# Changing a nanobody against holo-[acyl-carrier-protein] synthase

Our target was holo-[acyl-carrier-protein] synthase from Enterobacterales: MGIGTDIIEIKKVAIAICRSGEPLTQRLLTEYERNSIGRIHENYHRVAGFWAAKEAAVKAIGTGFRLGILFHDIEIRHDEYGAPCYFFTGHFSNLLKQKKITQSLLSISHCDHYAVAVAIFN

Our starting binder was a nanobody of 124 residues: DVQLVESGGGLVQPGGSLRLSCAASGFISILDIMGWFRQAPGKEREFIGAINLRGGSTYYAVSEKGRFTISRDNSKNTLYLQMNSLRPEDTAVYYCAARISSSLVFVDGWFLYWGQGTLVTVSS

Predicted starting complex, target first:
Amino acid sequence: MGIGTDIIEIKKVAIAICRSGEPLTQRLLTEYERNSIGRIHENYHRVAGFWAAKEAAVKAIGTGFRLGILFHDIEIRHDEYGAPCYFFTGHFSNLLKQKKITQSLLSISHCDHYAVAVAIFN
Amino acid sequence: DVQLVESGGGLVQPGGSLRLSCAASGFISILDIMGWFRQAPGKEREFIGAINLRGGSTYYAVSEKGRFTISRDNSKNTLYLQMNSLRPEDTAVYYCAARISSSLVFVDGWFLYWGQGTLVTVSS
Repeated sequence: MGIGTDIIEIKKVAIAICRSGEPLTQRLLTEYERNSIGRIHENYHRVAGFWAAKEAAVKAIGTGFRLGILFHDIEIRHDEYGAPCYFFTGHFSNLLKQKKITQSLLSISHCDHYAVAVAIFN
Repeated sequence: DVQLVESGGGLVQPGGSLRLSCAASGFISILDIMGWFRQAPGKEREFIGAINLRGGSTYYAVSEKGRFTISRDNSKNTLYLQMNSLRPEDTAVYYCAARISSSLVFVDGWFLYWGQGTLVTVSS
């Protein structure tokens, strides 16, 4: 079982996207996630939340320096109740299988300035 | 955008020392973490260490065994890697990297900005 948490300053995300543009958002977010968020410049809080969720997942699994985990390996989706959940691919998915993790839980919250995410793996 | 340029690489004899520099320019005020990676021929890129730009805390890969020291000069926006007691197996291209998240997760795919690298050769 693992737990991870991360907090991301929304203003820093906004500045980075304004300066770096689409190359940054394409590296950080899958096509599914970009479509889910819609207009990025109106939804920086959601981008920060997705980013925090990906960071939290890497912390919860507890390893990864040499595995080359990509942002796209960790995709944020929403279940039938609208709650955020994970969809894993690539090296991250393989690592979860190696650790025999069969359950992943995610929660995301934000205020005006920060987004926070918590990941729990069982 | 953010640009990183490494310098200070070259040929050095075993047992010698070398200091690498990484000059950061552009919109660098958003950066939270800078660090060093290296890649020897035919091997995967390897994390060396990082510094939290807000507080100056440094973090090192377990394998470095105290031979390498990371420091910075805030007035020049420059990150340094001091390498001592160099061995032939330290021969690699050394990369400076940076990210805007302050989390202490040092996975190479999560560093957003990279320099082009500087070659260090340790040979007699």

Numbering runs sequentially along each chain, without an antibody scheme. Every structure and binding change here was predicted by computation, and none was observed in an experiment.

Let's begin with the site. Target helices supplied charged residues, including K12, R19, R27 and E55, among hydrophobic ones such as I15, W51, V58 and F71. A target loop added the stretch from T63 to L70. The nanobody laid CDR1 against the K12 helix, while CDR3 made most of the other contacts. Each variant was built on the best design so far, the incumbent, and compared with it.

## W110F/F111Y

What W110F/F111Y did to predicted binding was essentially nothing. In CDR3, W110 had rested against target K54, E55, V58, I69, F71 and I74, and hydrogen-bonded to the I69 backbone. Phenylalanine gave up I69 and I74 but kept the rest. Binder residue 111 held target R27 through its backbone with either side chain. The starting design stayed.

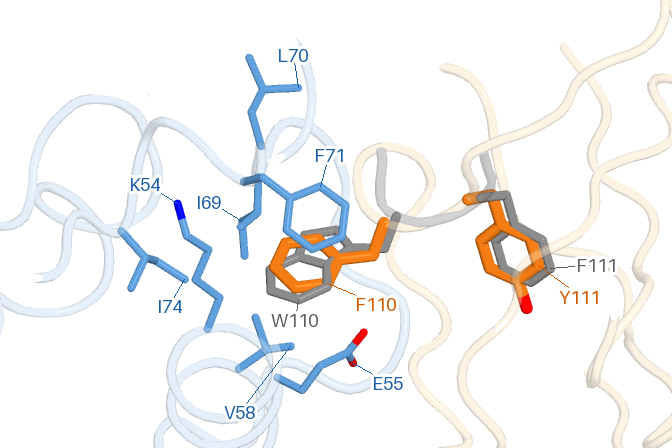
W110F/F111Y is shown near target E55, V58 and F71, with old side chains gray, new ones orange and target residues blue. Only one of the repeated predictions is pictured each time, with dashes for its possible hydrogen bonds; some don't hold up in repeat predictions, and the text doesn't count them.

## D32Q/W110M

With D32Q/W110M installed, the nanobody was predicted to be an inferior binder. In CDR1, the salt bridge from D32 to target K12 became a hydrogen bond, and in CDR3 methionine kept only target F71 of the tryptophan's partners. Either loss could have mattered, and neither change was kept.

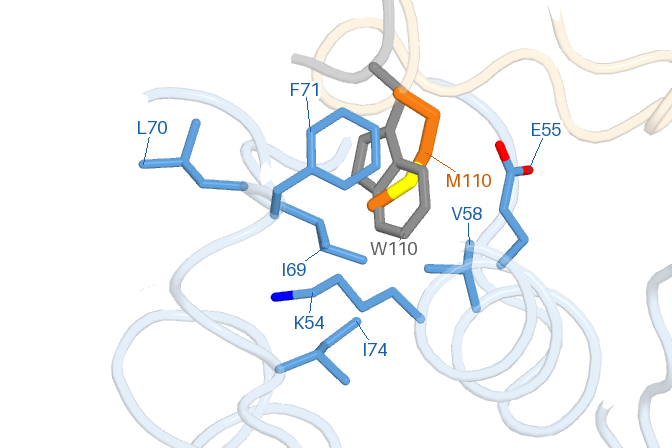
W110M is shown with target K54, E55, V58 and F71.

## I30V/D32E

When introduced into CDR1, I30V/D32E had no appreciable effect on modelled binding. The shorter valine still touched target I15 but no longer A16, while glutamate preserved the salt bridge to target K12. This patch apparently tolerated small differences in length when the chemistry was conserved. The incumbent remained.

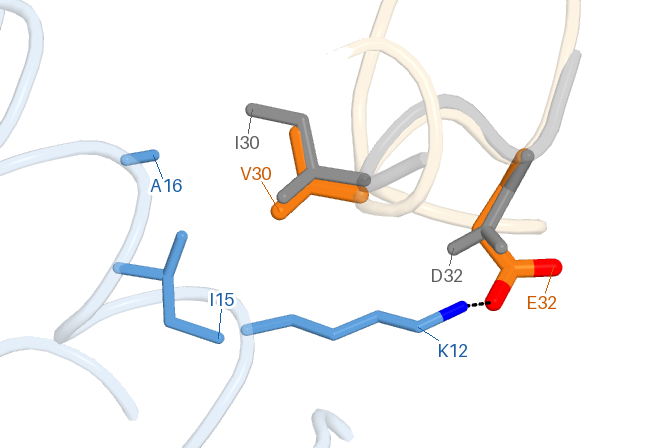
I30V/D32E is shown with target K12, I15 and A16.

## S57R/W110F

Given S57R/W110F, the variant was expected to surpass the incumbent in binding, and it took over. Position 57, in CDR2, made no lasting target contact before or after. F110 lost the hydrogen bond to target I69 but lay against K54, E55, V58, L70 and F71. Binder S103 gained hydrogen bonds to target D6 and K59, while binder S101 lost its bond to target E55. Much of this had also happened with W110F/F111Y, so the contacts did not explain the gain.

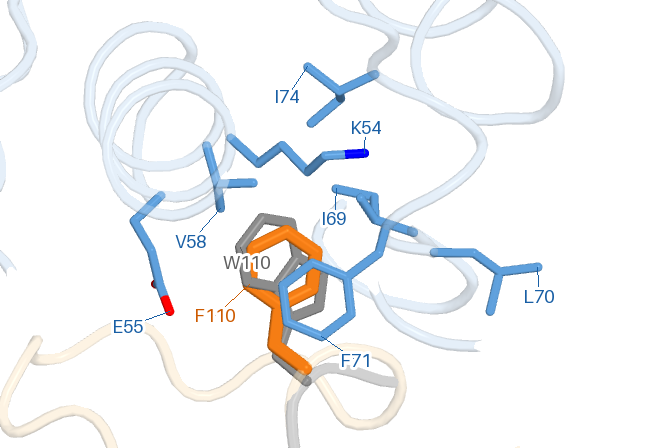
W110F is shown with target K54, E55, V58, L70 and F71.

## D32W/I100W

Against this new incumbent, the computed binding of D32W/I100W was judged far worse, and the pair was dropped. D32 had paired with target K12, and I100 in CDR3 had leaned on target W51. Two tryptophans may have been too bulky here, but the complex could not be placed reliably, so their contacts were unknown.

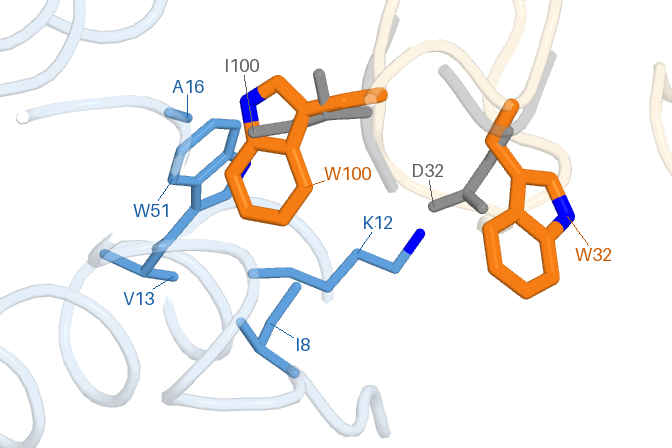
D32W/I100W is shown with target I8, K12 and W51.

## R54D/V107K

What R54D/V107K did to predicted binding was reduce it sharply. R54 in CDR2 had sat near the like charge of target K12, and V107 in CDR3 against target R66 and I69. Aspartate might have relieved one repulsion while lysine created another beside R66, but without a trustworthy pose that remained a guess. The incumbent stood.

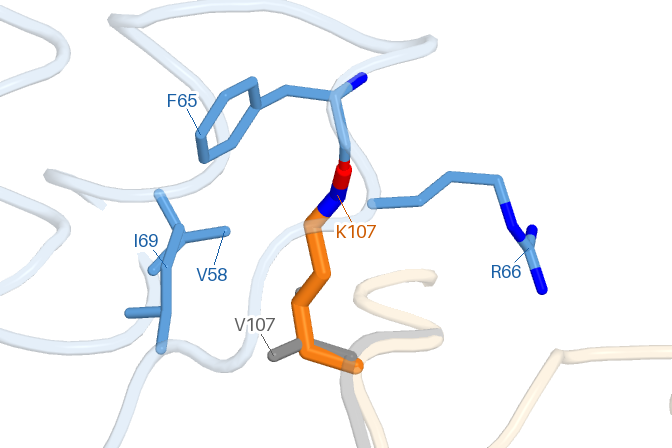
V107K is shown with target V58, F65, R66 and I69.

## R99K

With R99K installed, the nanobody was modelled as an equivalent binder. Both side chains formed a salt bridge from CDR3 to target E55, suggesting that either positive group would serve. Nearby hydrogen bonds were reshuffled with no net benefit, and the change was not adopted.

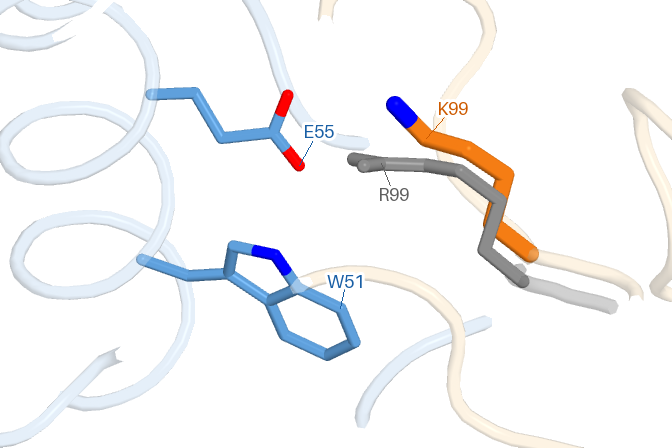
R99K is shown with target W51 and E55.

## V107Q

When introduced into CDR3, V107Q improved predicted binding. Valine had offered only nonpolar contact with target R66 and I69. Glutamine hydrogen-bonded to target T63 and the backbone of R66, G68 and I69, while lying against L67 and I69. Loops often leave backbone groups unpaired, and an amide can both donate and accept hydrogen bonds, which probably explained the fit. The binder's framework joined in too, with F37 and R45 meeting target L67 and A61 meeting target F65. This became the incumbent.

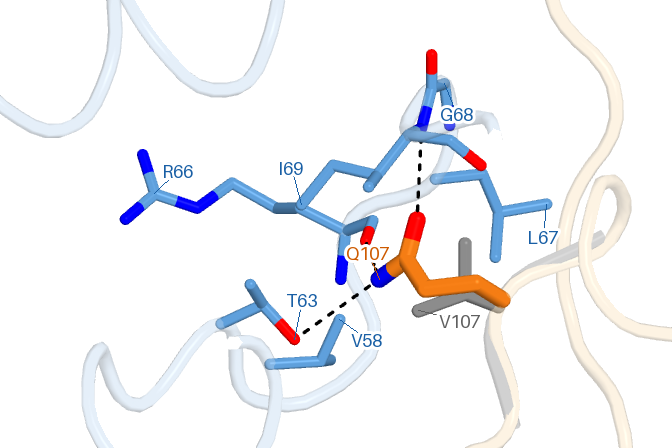
V107Q is shown with target T63, R66, L67, G68 and I69.

## R99K/S101G

Given R99K/S101G, the variant was expected to outdo the incumbent in binding, and both CDR3 changes were carried forward. K99 kept the salt bridge to target E55. S101 had only grazed target D6, I8 and E55, and glycine just brushed I8. Binder I30 gained contact with target K12, while binder S103 lost its bonds to target D6 and K59. Glycine may have let the loop settle, since R99K had earlier been neutral, but S101G was never tested alone.

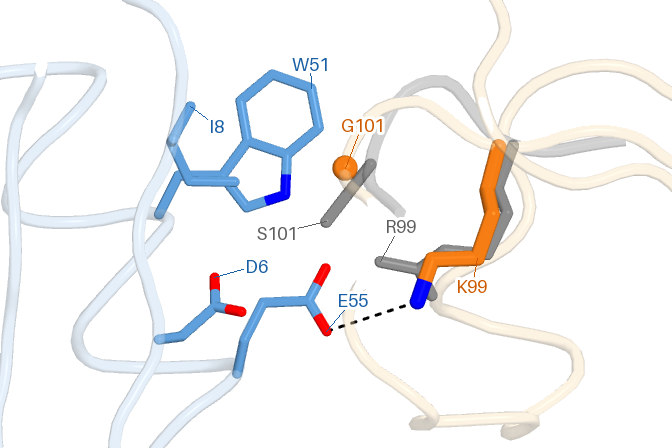
R99K/S101G is shown with target D6, I8, W51 and E55.

## S103G/F110I

Set against the incumbent, S103G/F110I was judged far worse in predicted binding and was discarded. In CDR3, glycine removed the serine's hydrogen bond to target E55 and most of its contact with K59. Isoleucine reached only target E55 and F71, and binder Q107 lost part of its hold on the target loop. Either change could have been responsible.

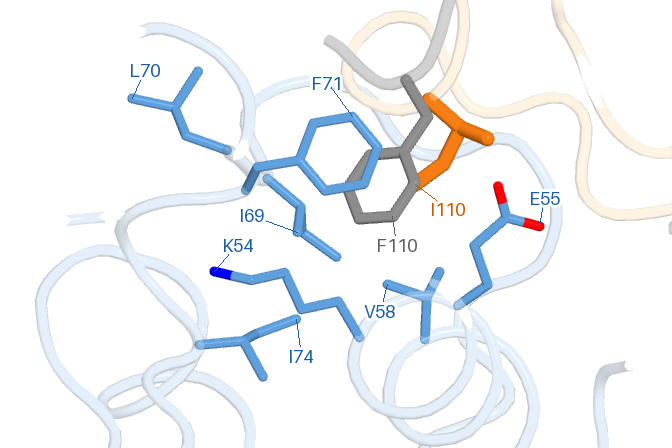
F110I is shown with target K54, E55, V58 and F71.

## L104G/F110W

What L104G/F110W did to modelled binding was weaken it greatly, so the incumbent stayed. Tryptophan recovered its hydrogen bond to the target I69 backbone, but binder D1 and L112 lost theirs to target S20 and R27. L104 had made no persistent target contact, and glycine merely skimmed target G64. Because tryptophan had been accommodated before, a loosened CDR3 was a plausible cause, though the changes were not separated.

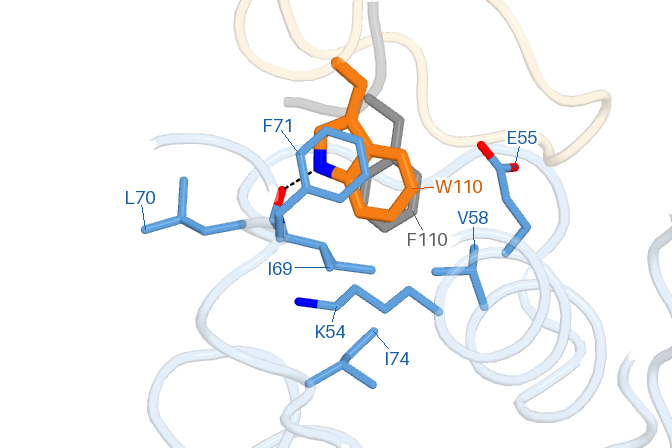
F110W is shown with target V58, I69, L70 and F71.

## F111R

With F111R installed, the nanobody was predicted to be a much poorer binder. F111 in CDR3 had bonded to target R27 through its backbone. Arginine instead met target S20 and L24, close to the positive charge of R19. The pose shifted, and binder I30 came away from target I15 and A16. Perhaps the ring had braced CDR3, which would fit the earlier tolerance of tyrosine. The change was rejected.

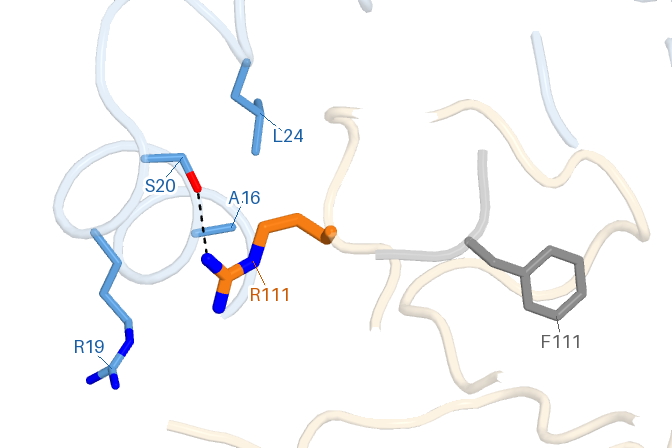
F111R is shown with target A16, R19, S20 and L24, with the old binder laid onto the new pose.

## F27Y/Q107W

When introduced together, F27Y/Q107W severely impaired computed binding, and neither was kept. In CDR1, tyrosine retained the contact with target R19 and added I15. Tryptophan touched target V58, I61, R66, I69 and F92 but made none of glutamine's hydrogen bonds, and binder F37 and A61 left the target loop. Extra hydrophobic contact seemed a poor trade for those bonds, although the tyrosine could have contributed.

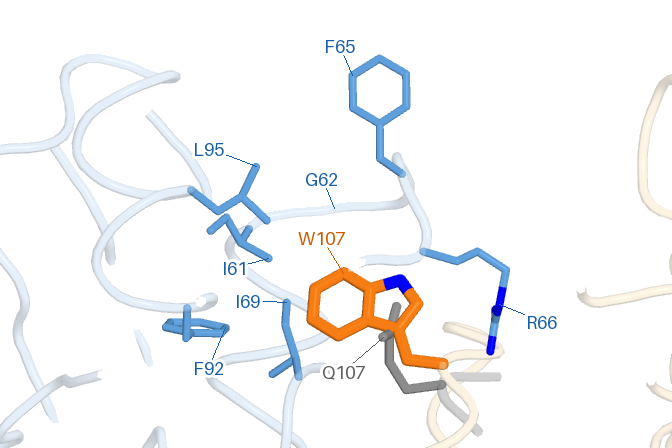
Q107W is shown with target I61, R66, I69 and F92.

## D108G

Given D108G, the variant was expected to fall short of the incumbent in binding, and it was set aside. This CDR3 aspartate had rested on target L67, whereas glycine found no stable partner. Binder F37 also lost target L67, and binder L112 lost target F71, suggesting that the side chain had helped hold CDR3 in shape.

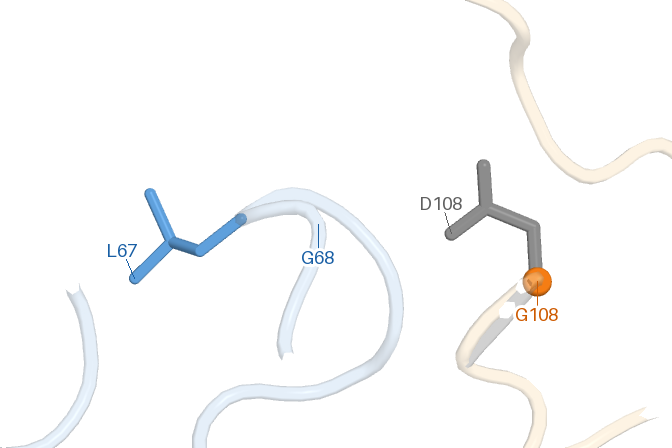
D108G is shown with target L67 and G68.

## F27E

Compared with the incumbent, F27E was judged worse in predicted binding and was not retained. F27 in CDR1 had lain against target R19. Glutamate kept that contact, added target I15 and formed a salt bridge with R19, so the contacts did not explain the loss. An exposed salt bridge may simply have been worth less than a ring against arginine.

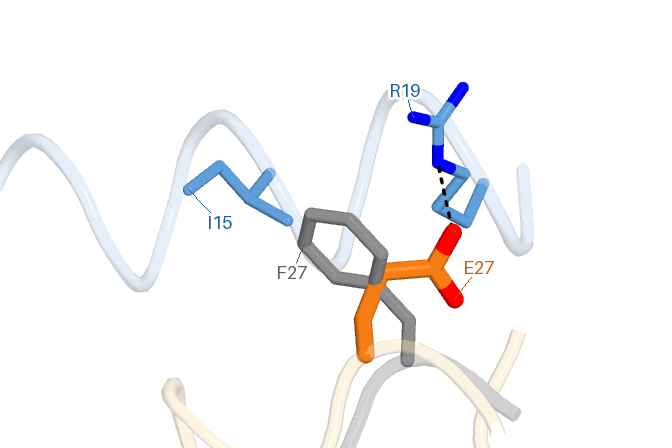
F27E is shown with target I15 and R19.

## F110M

What F110M did to predicted binding was cut it steeply. Phenylalanine had spanned target K54, E55, V58, I69, L70 and F71, while methionine touched only F71. Binder F37 and Q107 also lost contacts with the target loop. Here position 110 was changed alone, and the likely lesson was that a flexible chain could not replace a broad, rigid ring. F110 stayed.

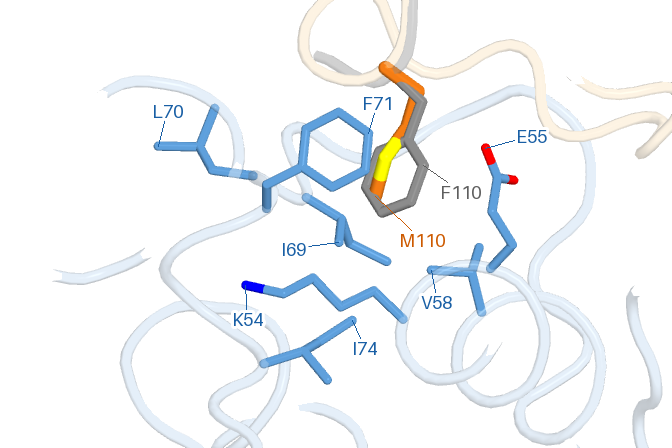
F110M is shown with target K54, E55, V58, I69, L70 and F71.

## L112I/Y113L

With L112I/Y113L installed, the nanobody was modelled as a far inferior binder. At the end of CDR3, isoleucine kept target L24, W51 and the backbone bond to R27, but lost F71. Y113 had lightly touched target A16 and S20, and leucine made no steady contact. Binder D1 also lost its bond to target S20. Altered branching or the missing ring could have been the cause, and the incumbent stood.

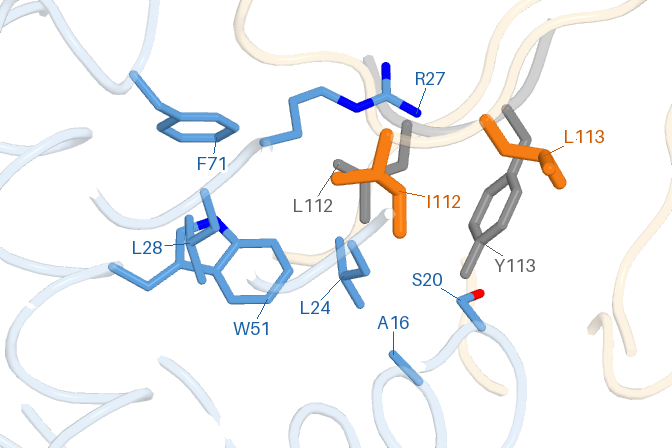
L112I/Y113L is shown with target S20, L24, R27, W51 and F71.

## S57R/R99K/S101G/V107Q/W110F

The best design overall carried these five changes: DVQLVESGGGLVQPGGSLRLSCAASGFISILDIMGWFRQAPGKEREFIGAINLRGGRTYYAVSEKGRFTISRDNSKNTLYLQMNSLRPEDTAVYYCAAKIGSSLVFQDGFFLYWGQGTLVTVSS

Its predicted binding was far better than that of the start, and its interface was modelled with confidence.

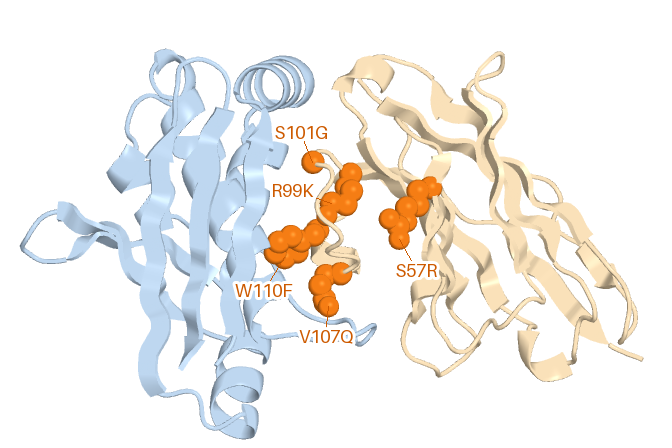
The whole final complex is shown with the target pale blue, the binder pale orange and side chains that differ from the start as orange spheres.

So what did this target want? The predictions favored an aromatic ring at binder position 110, spread between target V58 and F71, and glutamine at 107, bonding to the backbone of the target loop. Around these, the favored designs kept an acid at 32 for target K12, a positive charge at 99 for target E55, and hydrophobic side chains at 100 and 112 for target W51. Binder R57 and G101 arrived in successful pairs, with their own roles unresolved.

The predictions argued against methionine at binder position 110, arginine at 111, glycine at 108 and glutamate at 27. With less certainty, because the changes came in pairs, they also disfavored lysine or tryptophan at 107, tryptophans at 32 and 100, glycine at 103 or 104, and reshaping 112 and 113.